Researcher: The target is a Peptidase M15A C-terminal domain-containing protein from Prevotellaceae.

Target sequence: MEQILQLNSETHLSSHFVLGEFTRSKYPEVYNIPSHQAIAHLKNLCRWLEVLRERAAQPIVINSGYRSPQLNKRVGGAPTSNHLTGCAADIRTSGMEQAITYAAILLAYARESQQEFDELLIEKNRYGAVWLHFAVRPSTPSASPGNASPSTPSPSSKNRHKVAFIQA

Starting nanobody, numbered sequentially: EVQLVESGGGLVQPGGSLRLSCAASGYTGGIIYMGWYRQAPGKGREFVAAILFVGIRFYADSVKGRFTISRDNSKNTVYLQMNSLRAEDTAVYYCAALSLLNLNYDYWGQGTQVTVSS

Folding the sequences together gives this model.
């Protein structure tokens, strides 16, 4: 069972985004309250979304954000979905042109700020709806400081991210 | 494959102007982003200006009002008009592009030196 934080849907995660935009769903009977850690991930995600909002010069509408395990199962989400940890949002678009514009903004920002993300997917269903799925990397639970070694070689895991066009 | 060639750098006095050009060649029909970055000695590469395929332009705060990005009718050449130049604008300026056909790969030019000194 996740640790429940006592927050409400109007709690600001950033200047223009509130918690409720990421927790609302069309299944109000399904429990969907993020843990403290998932909220931290949502705040990190919102830093990217603020850049997107500013550079696209328009409001950014979230179709789906945090999903509890129960909600994720209800909507048929993958067991490893970044929505489960508060790392992902599905962003409404008016179509492929806007989706590509949003993707270009986020890719350019990643380059200019030397930051990485986990997923950037332009998704389209058979009815022609197009949205942008964007995910940040989760915070890793650190080993204690005494176990960390700056000299330990690590694989280039930070260099991986997924950018794709997906048709559902 | 996309190739980018910058030109137009040089030595200029403070308050002066320069116009940089970046010409894209090769398979350019999928370019969705072209932009300019700069790197001063001993510093990291920083964003300057960009133009998206839909014509949206944006600028770093440090250059707003002084620099203008534009694109030719063929959409293969991007320009950076730099006015009211200052010593802190001294850097190597790099053109960058992102292609729809390979969203995981950034194309970069060779860079052109801009030096602002009295």
């Amino acid at each position: 069972m996740e640790q429940i934080l006592q927050l409400n849907s109007e709690t600001h995660l950033s200047s223009h985004f509130v918690l409720g935009e990421f927790t609302r769903s069309k299944y109000p009977e399904v429990y969907n309250i993020p843990s403290h850690q998932a909220i931290a991930h949502l705040k990190n995600l919102c830093r990217w979304l603020e850049v997107l909002r500013e550079r696209a010069a328009q409001p950014i509408v979230i179709n789906s954000g945090y999903r509890s395990p129960q909600l994720n199962k209800r909507v048929g989400g993958a067991p490893t979905s970044n929505h489960l940890t508060g790392c992902a949002a599905d962003i409404r678009t008016s179509g492929m042109e806007q989706a590509i514009t949003y993707a270009a903004i986020l890719l350019a920002y990643a380059r200019e700020s030397q930051q990485e993300f986990d997923e950037l997917l332009i998704e389209k269903n058979r009815y022609g709806a197009v949205w942008l799925h964007f995910a940040v990397r989760p915070s890793t639970p650190s080993a204690s400081p005494g176990n960390a070694s700056p000299s330990t070689p690590s694989p280039s895991s930070k260099n991986r991210h997924k950018v794709a066009f997906i048709q559902a | 494959e996309v190739q980018l060639v910058e030109s137009g750098g040089g030595l200029v006095q403070p308050g002066g102007s320069l116009r940089l050009s970046c010409a894209a060649s090769g398979y350019t029909g999928g370019i969705i982003y072209m932009g300019w970055y700069r790197q001063a000695p001993g510093k990291g590469r920083e964003f300057v200006a960009a133009i998206l395929f839909v014509g949206i332009r944006f600028y770093a705060d440090s250059v707003k009002g002084r620099f203008t990005i534009s694109r030719d009718n063929s959409k293969n050449t991007v320009y950076l008009q730099m006015n009211s130049l200052r010593a802190e604008d001294t850097a190597v300026y790099y053109c960058a592009a992102l292609s729809l056909l390979n969203l995981n790969y950034d194309y970069w030019g060779q860079g052109t030196q801009v030096t602002v000194s009295s």

Every statement about binding here rests on computed structures and outcomes, not measurements.

Binder Leu52, in CDR2, rests against target Ile105. What does L52V do?

Modeller: Predicted affinity falls sharply, and the binder has no reliable placement. Valine is still hydrophobic but may be too short to reach Ile105.

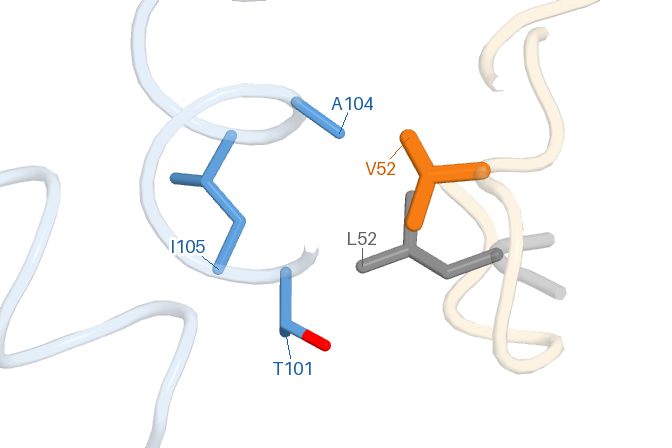
L52V beside target Thr101, Ala104 and Ile105, with the old side chain gray, the new one orange and the target blue. Only one of the repeated predictions is pictured each time, with dashes for its possible hydrogen bonds; the text follows the consensus of the predictions, so the two can differ.

Researcher: What about L52W with F58E, which replaces a CDR2 ring lying against target Arg55?

Modeller: This candidate scores far below the baseline, with its position uncertain. Glutamate could in principle pair with Arg55, while tryptophan may crowd Ile105, but their effects can't be separated.

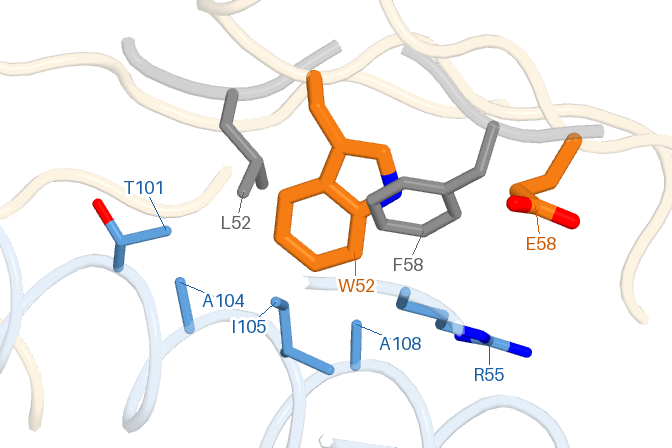
L52W and F58E with target Arg55, Thr101, Ala104, Ile105 and Ala108.

Researcher: And L52A with V54T? Binder Val54 touches target Glu97.

Modeller: The pair ranks much lower and yields no trustworthy complex. Alanine probably leaves a gap beside Ile105, though the more polar threonine could contribute.

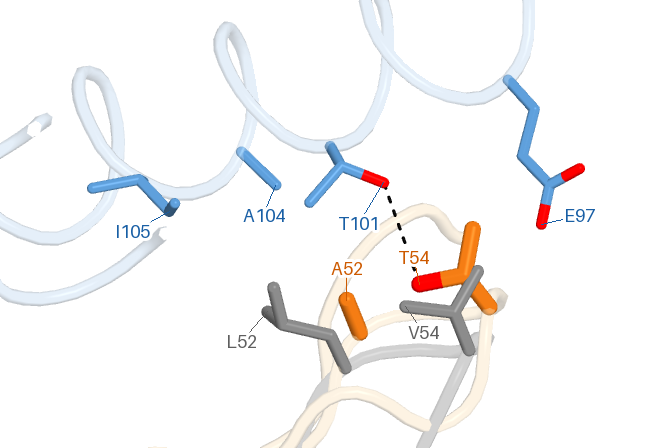
V54T and L52A near target Glu97, Thr101, Ala104 and Ile105.

Researcher: L52P comes with L98H, at a CDR3 leucine that meets target Leu107. How do they fare?

Modeller: They are computed to be strongly unfavorable, leaving the docking unresolved. Proline may distort CDR2, and histidine may be too polar for Leu107.

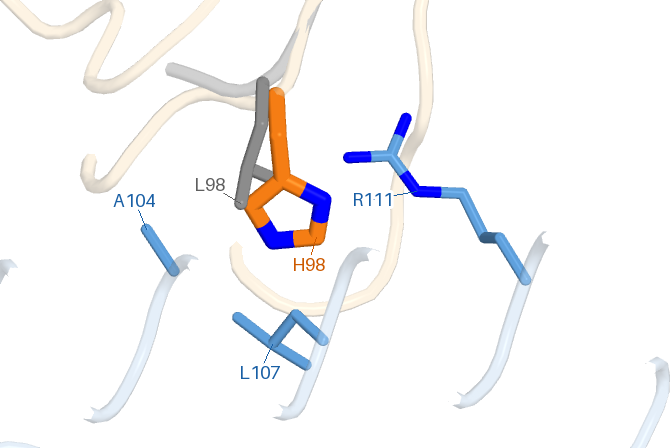
L98H, overlaid on the baseline pose, with target Ala104, Leu107 and Arg111.

Researcher: Binder Ile56 grazes target Arg55 and Thr101, and binder Ala97 grazes target Arg111. What happens with I56Q and A97Q?

Modeller: The candidate is predicted to bind far more weakly, with no dependable arrangement. Such faint contacts don't explain that; perhaps these residues support the loops.

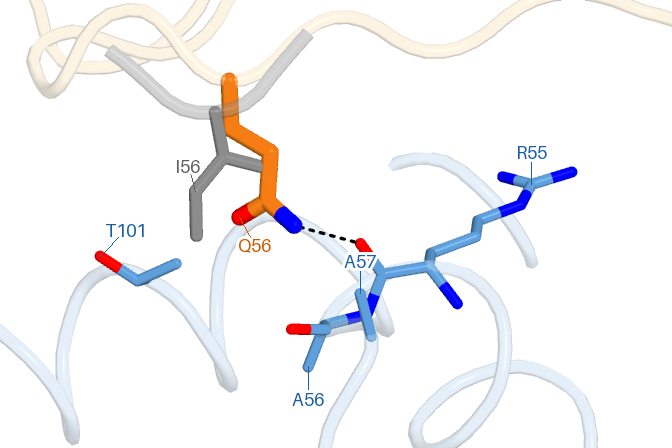
I56Q near target Arg55, Ala56, Ala57 and Thr101.

Researcher: Take F53N and A96D. The CDR2 phenylalanine lies on target Glu97 and Ile100, while the CDR3 alanine just brushes target Arg111.

Modeller: Predicted affinity falls. Binder Asp96 forms a salt bridge with Arg111, but Asn53 holds no steady contact, and binder Leu100 leaves target Phe165. The new charge pair apparently can't repay the lost hydrophobic packing.

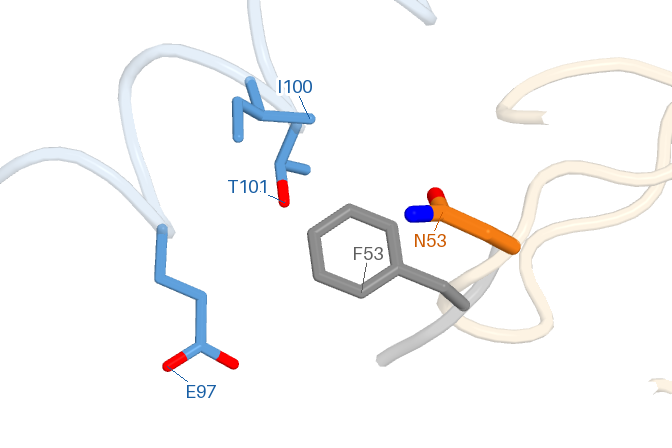
F53N with target Glu97, Ile100 and Thr101.

Researcher: How about L98I with Y105N, both in CDR3? Binder Leu98 touches target Leu107, and binder Tyr105 has no stable contact.

Modeller: This ranks higher and becomes the baseline. Ile98 touches both Leu107 and Ala108 on the target, and binder Trp108 now meets target Arg111. Asn105 stays clear. Isoleucine's branching may fit this helix better, though either mutation could be responsible.

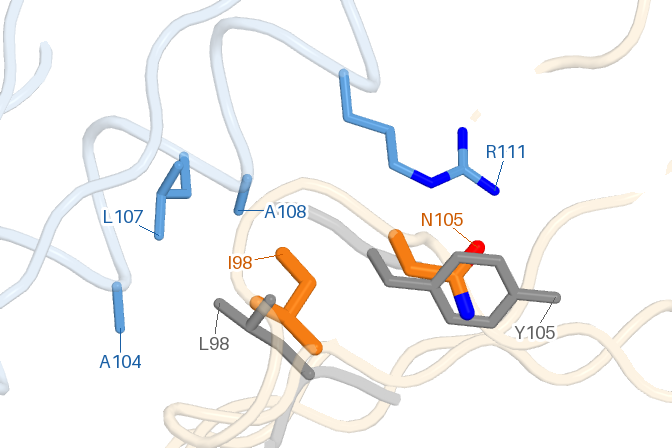
L98I and Y105N with target Ala104, Leu107, Ala108 and Arg111.

Researcher: In CDR3, Leu103 contacts target Leu107, Lys162 and Val163, and Asp106 makes a salt bridge with target Arg111. What do L103Y and D106W give?

Modeller: A score far below the baseline, and no credible placement. Tryptophan can't form that salt bridge, and two large rings may overcrowd the site.

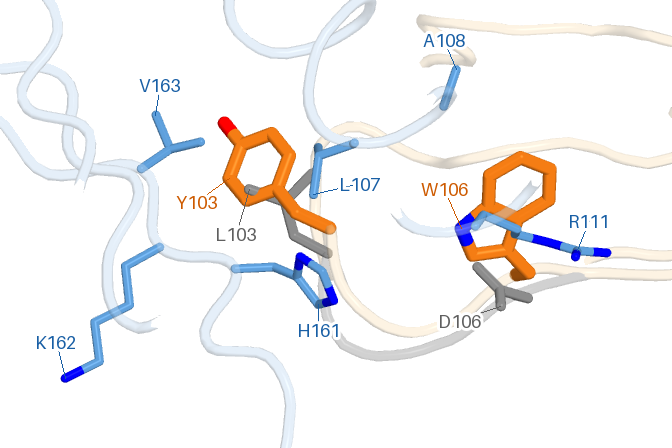
L103Y and D106W, overlaid on the baseline pose, with target Leu107, Ala108, Arg111, His161, Lys162 and Val163.

Researcher: Binder Tyr33, in CDR1, sits against target Ala108. What about Y33F?

Modeller: It is computed to be highly unfavorable, and the pose becomes uncertain. Only a hydroxyl is removed, and the packing on Ala108 doesn't explain why that matters.

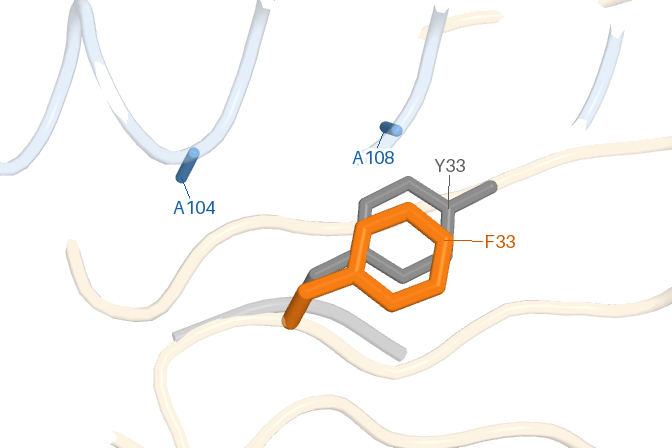
Y33F beside target Ala104 and Ala108.

Researcher: And L103I, at the leucine touching target Leu107, Lys162 and Val163?

Modeller: Predicted affinity rises, so this is the new baseline. Ile103 keeps Leu107 and Val163 but lets go of Lys162. Elsewhere, binder Tyr37 hydrogen-bonds to target Glu112, binder Lys64 forms a salt bridge with target Glu54, and binder Asn105 gains a backbone hydrogen bond with target Arg111. The altered branching may let the whole nanobody settle differently.

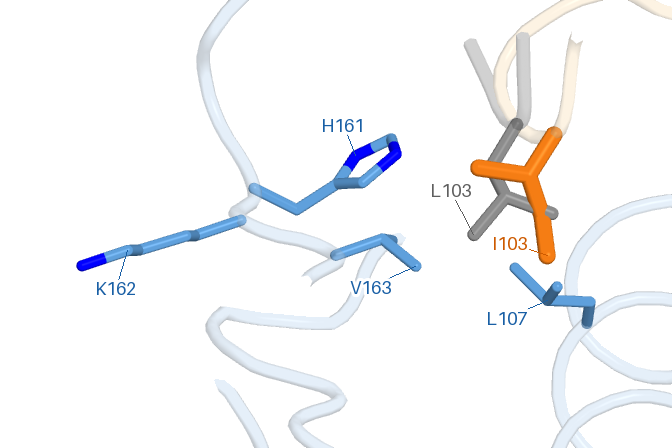
L103I with target Leu107, His161, Lys162 and Val163.

Researcher: What of I98L with Y107T? Binder Ile98 touches target Leu107 and Ala108, while CDR3's Tyr107 makes no lasting contact.

Modeller: The candidate ranks much lower. Leu98 retains only Leu107, and Thr107 stays off the target. Binder Ile32 loses target Ile100, binder Phe53 loses target Glu97, and Tyr37's hydrogen bond disappears. These scattered losses suggest a changed fit, which either mutation might cause.

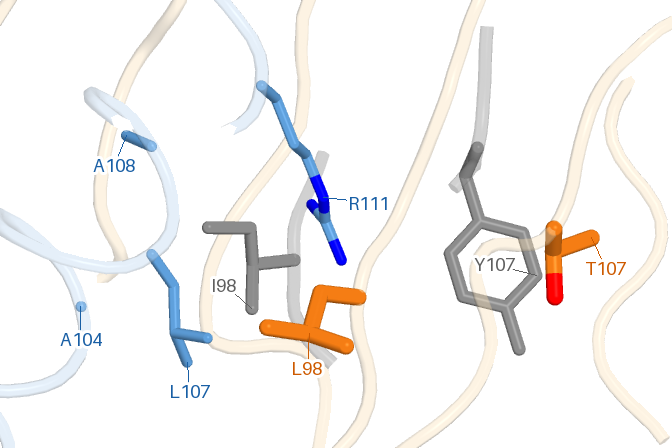
I98L and Y107T with target Ala104, Leu107, Ala108 and Arg111.

Researcher: What does Y107K alone do to that same non-contacting tyrosine?

Modeller: It is predicted to bind much more weakly. Lys107 skims target Arg111 and binder Leu100 gains target Ile100, but Tyr37's hydrogen bond and Lys64's salt bridge go. Since both replacements of Tyr107 accompany large drops, its ring may help shape CDR3.

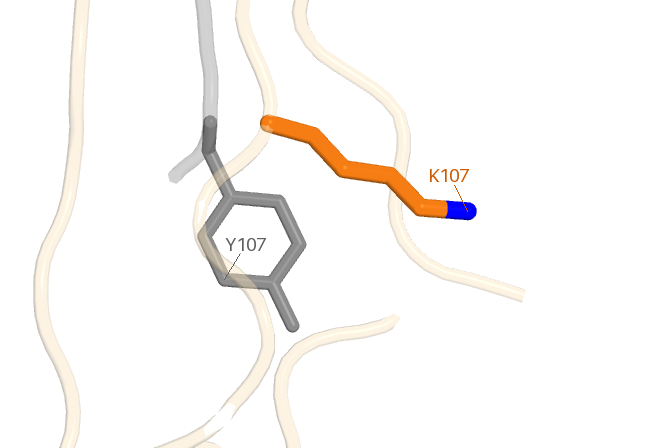
Y107K, with no target residue near enough to be drawn.

Researcher: How does L52P fare by itself, replacing the leucine against target Ile105?

Modeller: It scores far below the baseline, without a reliable pose. Proline is thus damaging even without L98H, probably because it shortens the side chain and constrains the backbone.

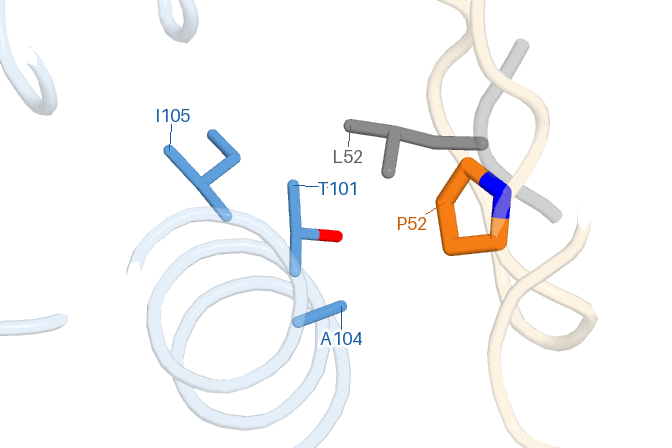
L52P near target Thr101, Ala104 and Ile105.

Researcher: Consider A50Y and F58N in CDR2. Ala50 has no steady contact, and Phe58 leans on target Arg55.

Modeller: This candidate is predicted to bind more tightly and becomes the baseline. Tyr50 hydrogen-bonds to Arg55 and touches target Ala108, while Asn58 still meets Arg55. Binder Leu52 adds target Ala104, and binder Val54 adds target Thr101. Tyr37's hydrogen bond moves to Glu112's backbone. Near target Glu54, Lys64's salt bridge goes, but so does a like-charge approach by binder Asp61. Tyrosine plausibly fills empty space, with asparagine making room, though neither is assessed alone.

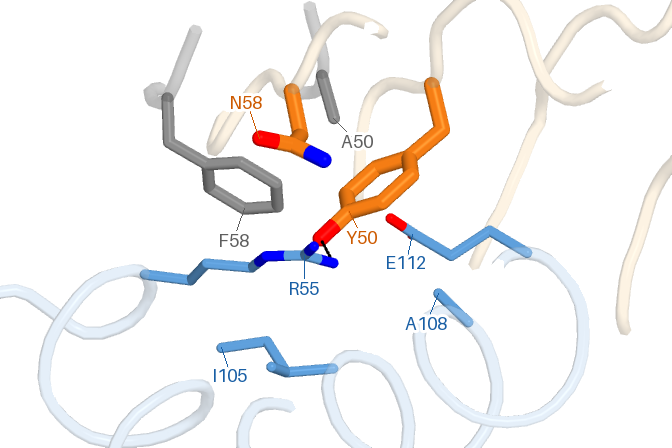
A50Y and F58N with target Arg55, Ile105, Ala108 and Glu112.

Researcher: And I56R with N58L? Binder Ile56 lightly touches target Arg55, Ala56 and Thr101, and binder Asn58 rests on Arg55.

Modeller: Predicted affinity falls steeply. Arg56 hydrogen-bonds to Ala56's backbone and Leu58 keeps Arg55, but the pose shifts. Despite other new contacts, binder Tyr37 and Phe47 both lose target Glu112, and binder Ile32 loses target Ala104. The new bond may come at the expense of the wider fit.

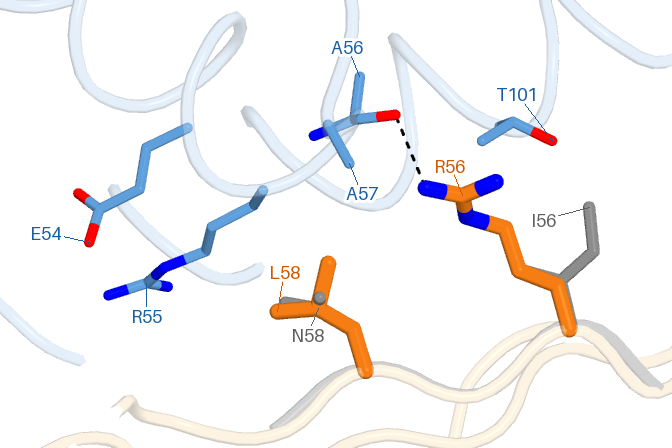
I56R and N58L, with the baseline overlaid on the new pose, near target Glu54, Arg55, Ala56, Ala57 and Thr101.

Researcher: What about L52H with D106E? Binder Leu52 now touches target Ala104 and Ile105, and binder Asp106 pairs with target Arg111.

Modeller: They rank far lower, with no convincing complex. Histidine may suit that hydrophobic patch poorly, and glutamate keeps the charge but may overreach. The blame can't be divided.

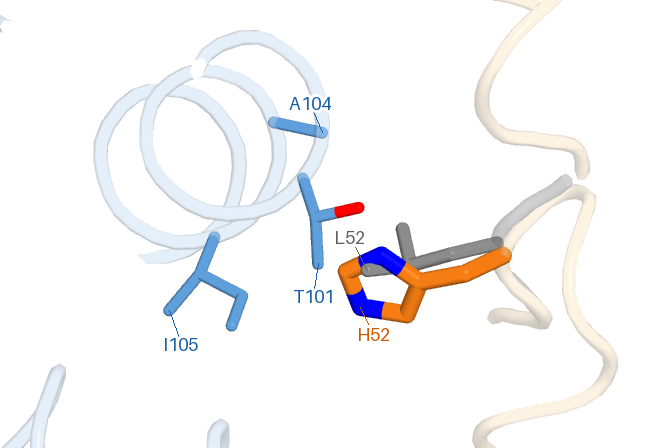
L52H, overlaid on the baseline pose, with target Thr101, Ala104 and Ile105.

Researcher: Which design comes out best?

Modeller: The one carrying A50Y, F58N, L98I, L103I and Y105N. It scores far above the start and has a confidently predicted interface.

Its sequence: EVQLVESGGGLVQPGGSLRLSCAASGYTGGIIYMGWYRQAPGKGREFVAYILFVGIRNYADSVKGRFTISRDNSKNTVYLQMNSLRAEDTAVYYCAAISLLNINNDYWGQGTQVTVSS

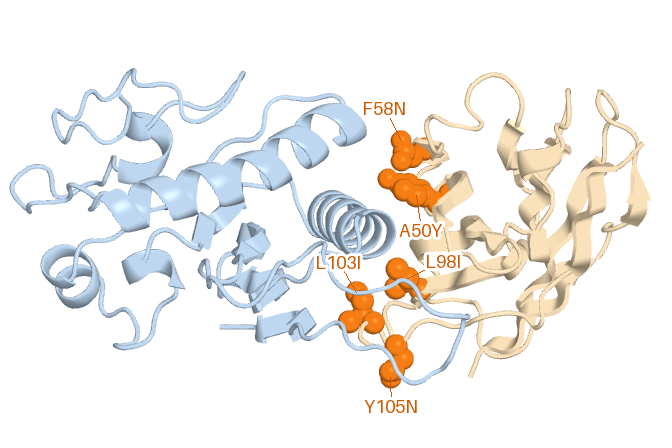
The final complex, target pale blue and binder pale orange, with side chains that differ from the start as orange spheres.

Researcher: What does this target want from a binder?

Modeller: The predictions favor closely fitted hydrophobic side chains along the target helix from Glu97 to Glu112. Binder Ile32, Phe53 and Val54 cover the end around target Ile100, Leu52 meets target Ala104 and Ile105, and Tyr33 covers target Ala108. Isoleucines at binder positions 98 and 103 flank target Leu107, the latter also reaching Val163.

Polar partners suit the charged edges: binder Asp106 for target Arg111, Tyr50 with Asn58 for target Arg55, and framework Tyr37, beside Phe47, for target Glu112's backbone.

On the binder, the predictions argue against replacing Leu52, removing Tyr33's hydroxyl or changing Tyr107 despite its lack of contact. Less certainly, since those mutations come in pairs, they favor keeping Phe53, Ile56 and Asp106, and not trading established packing for a single new polar bond.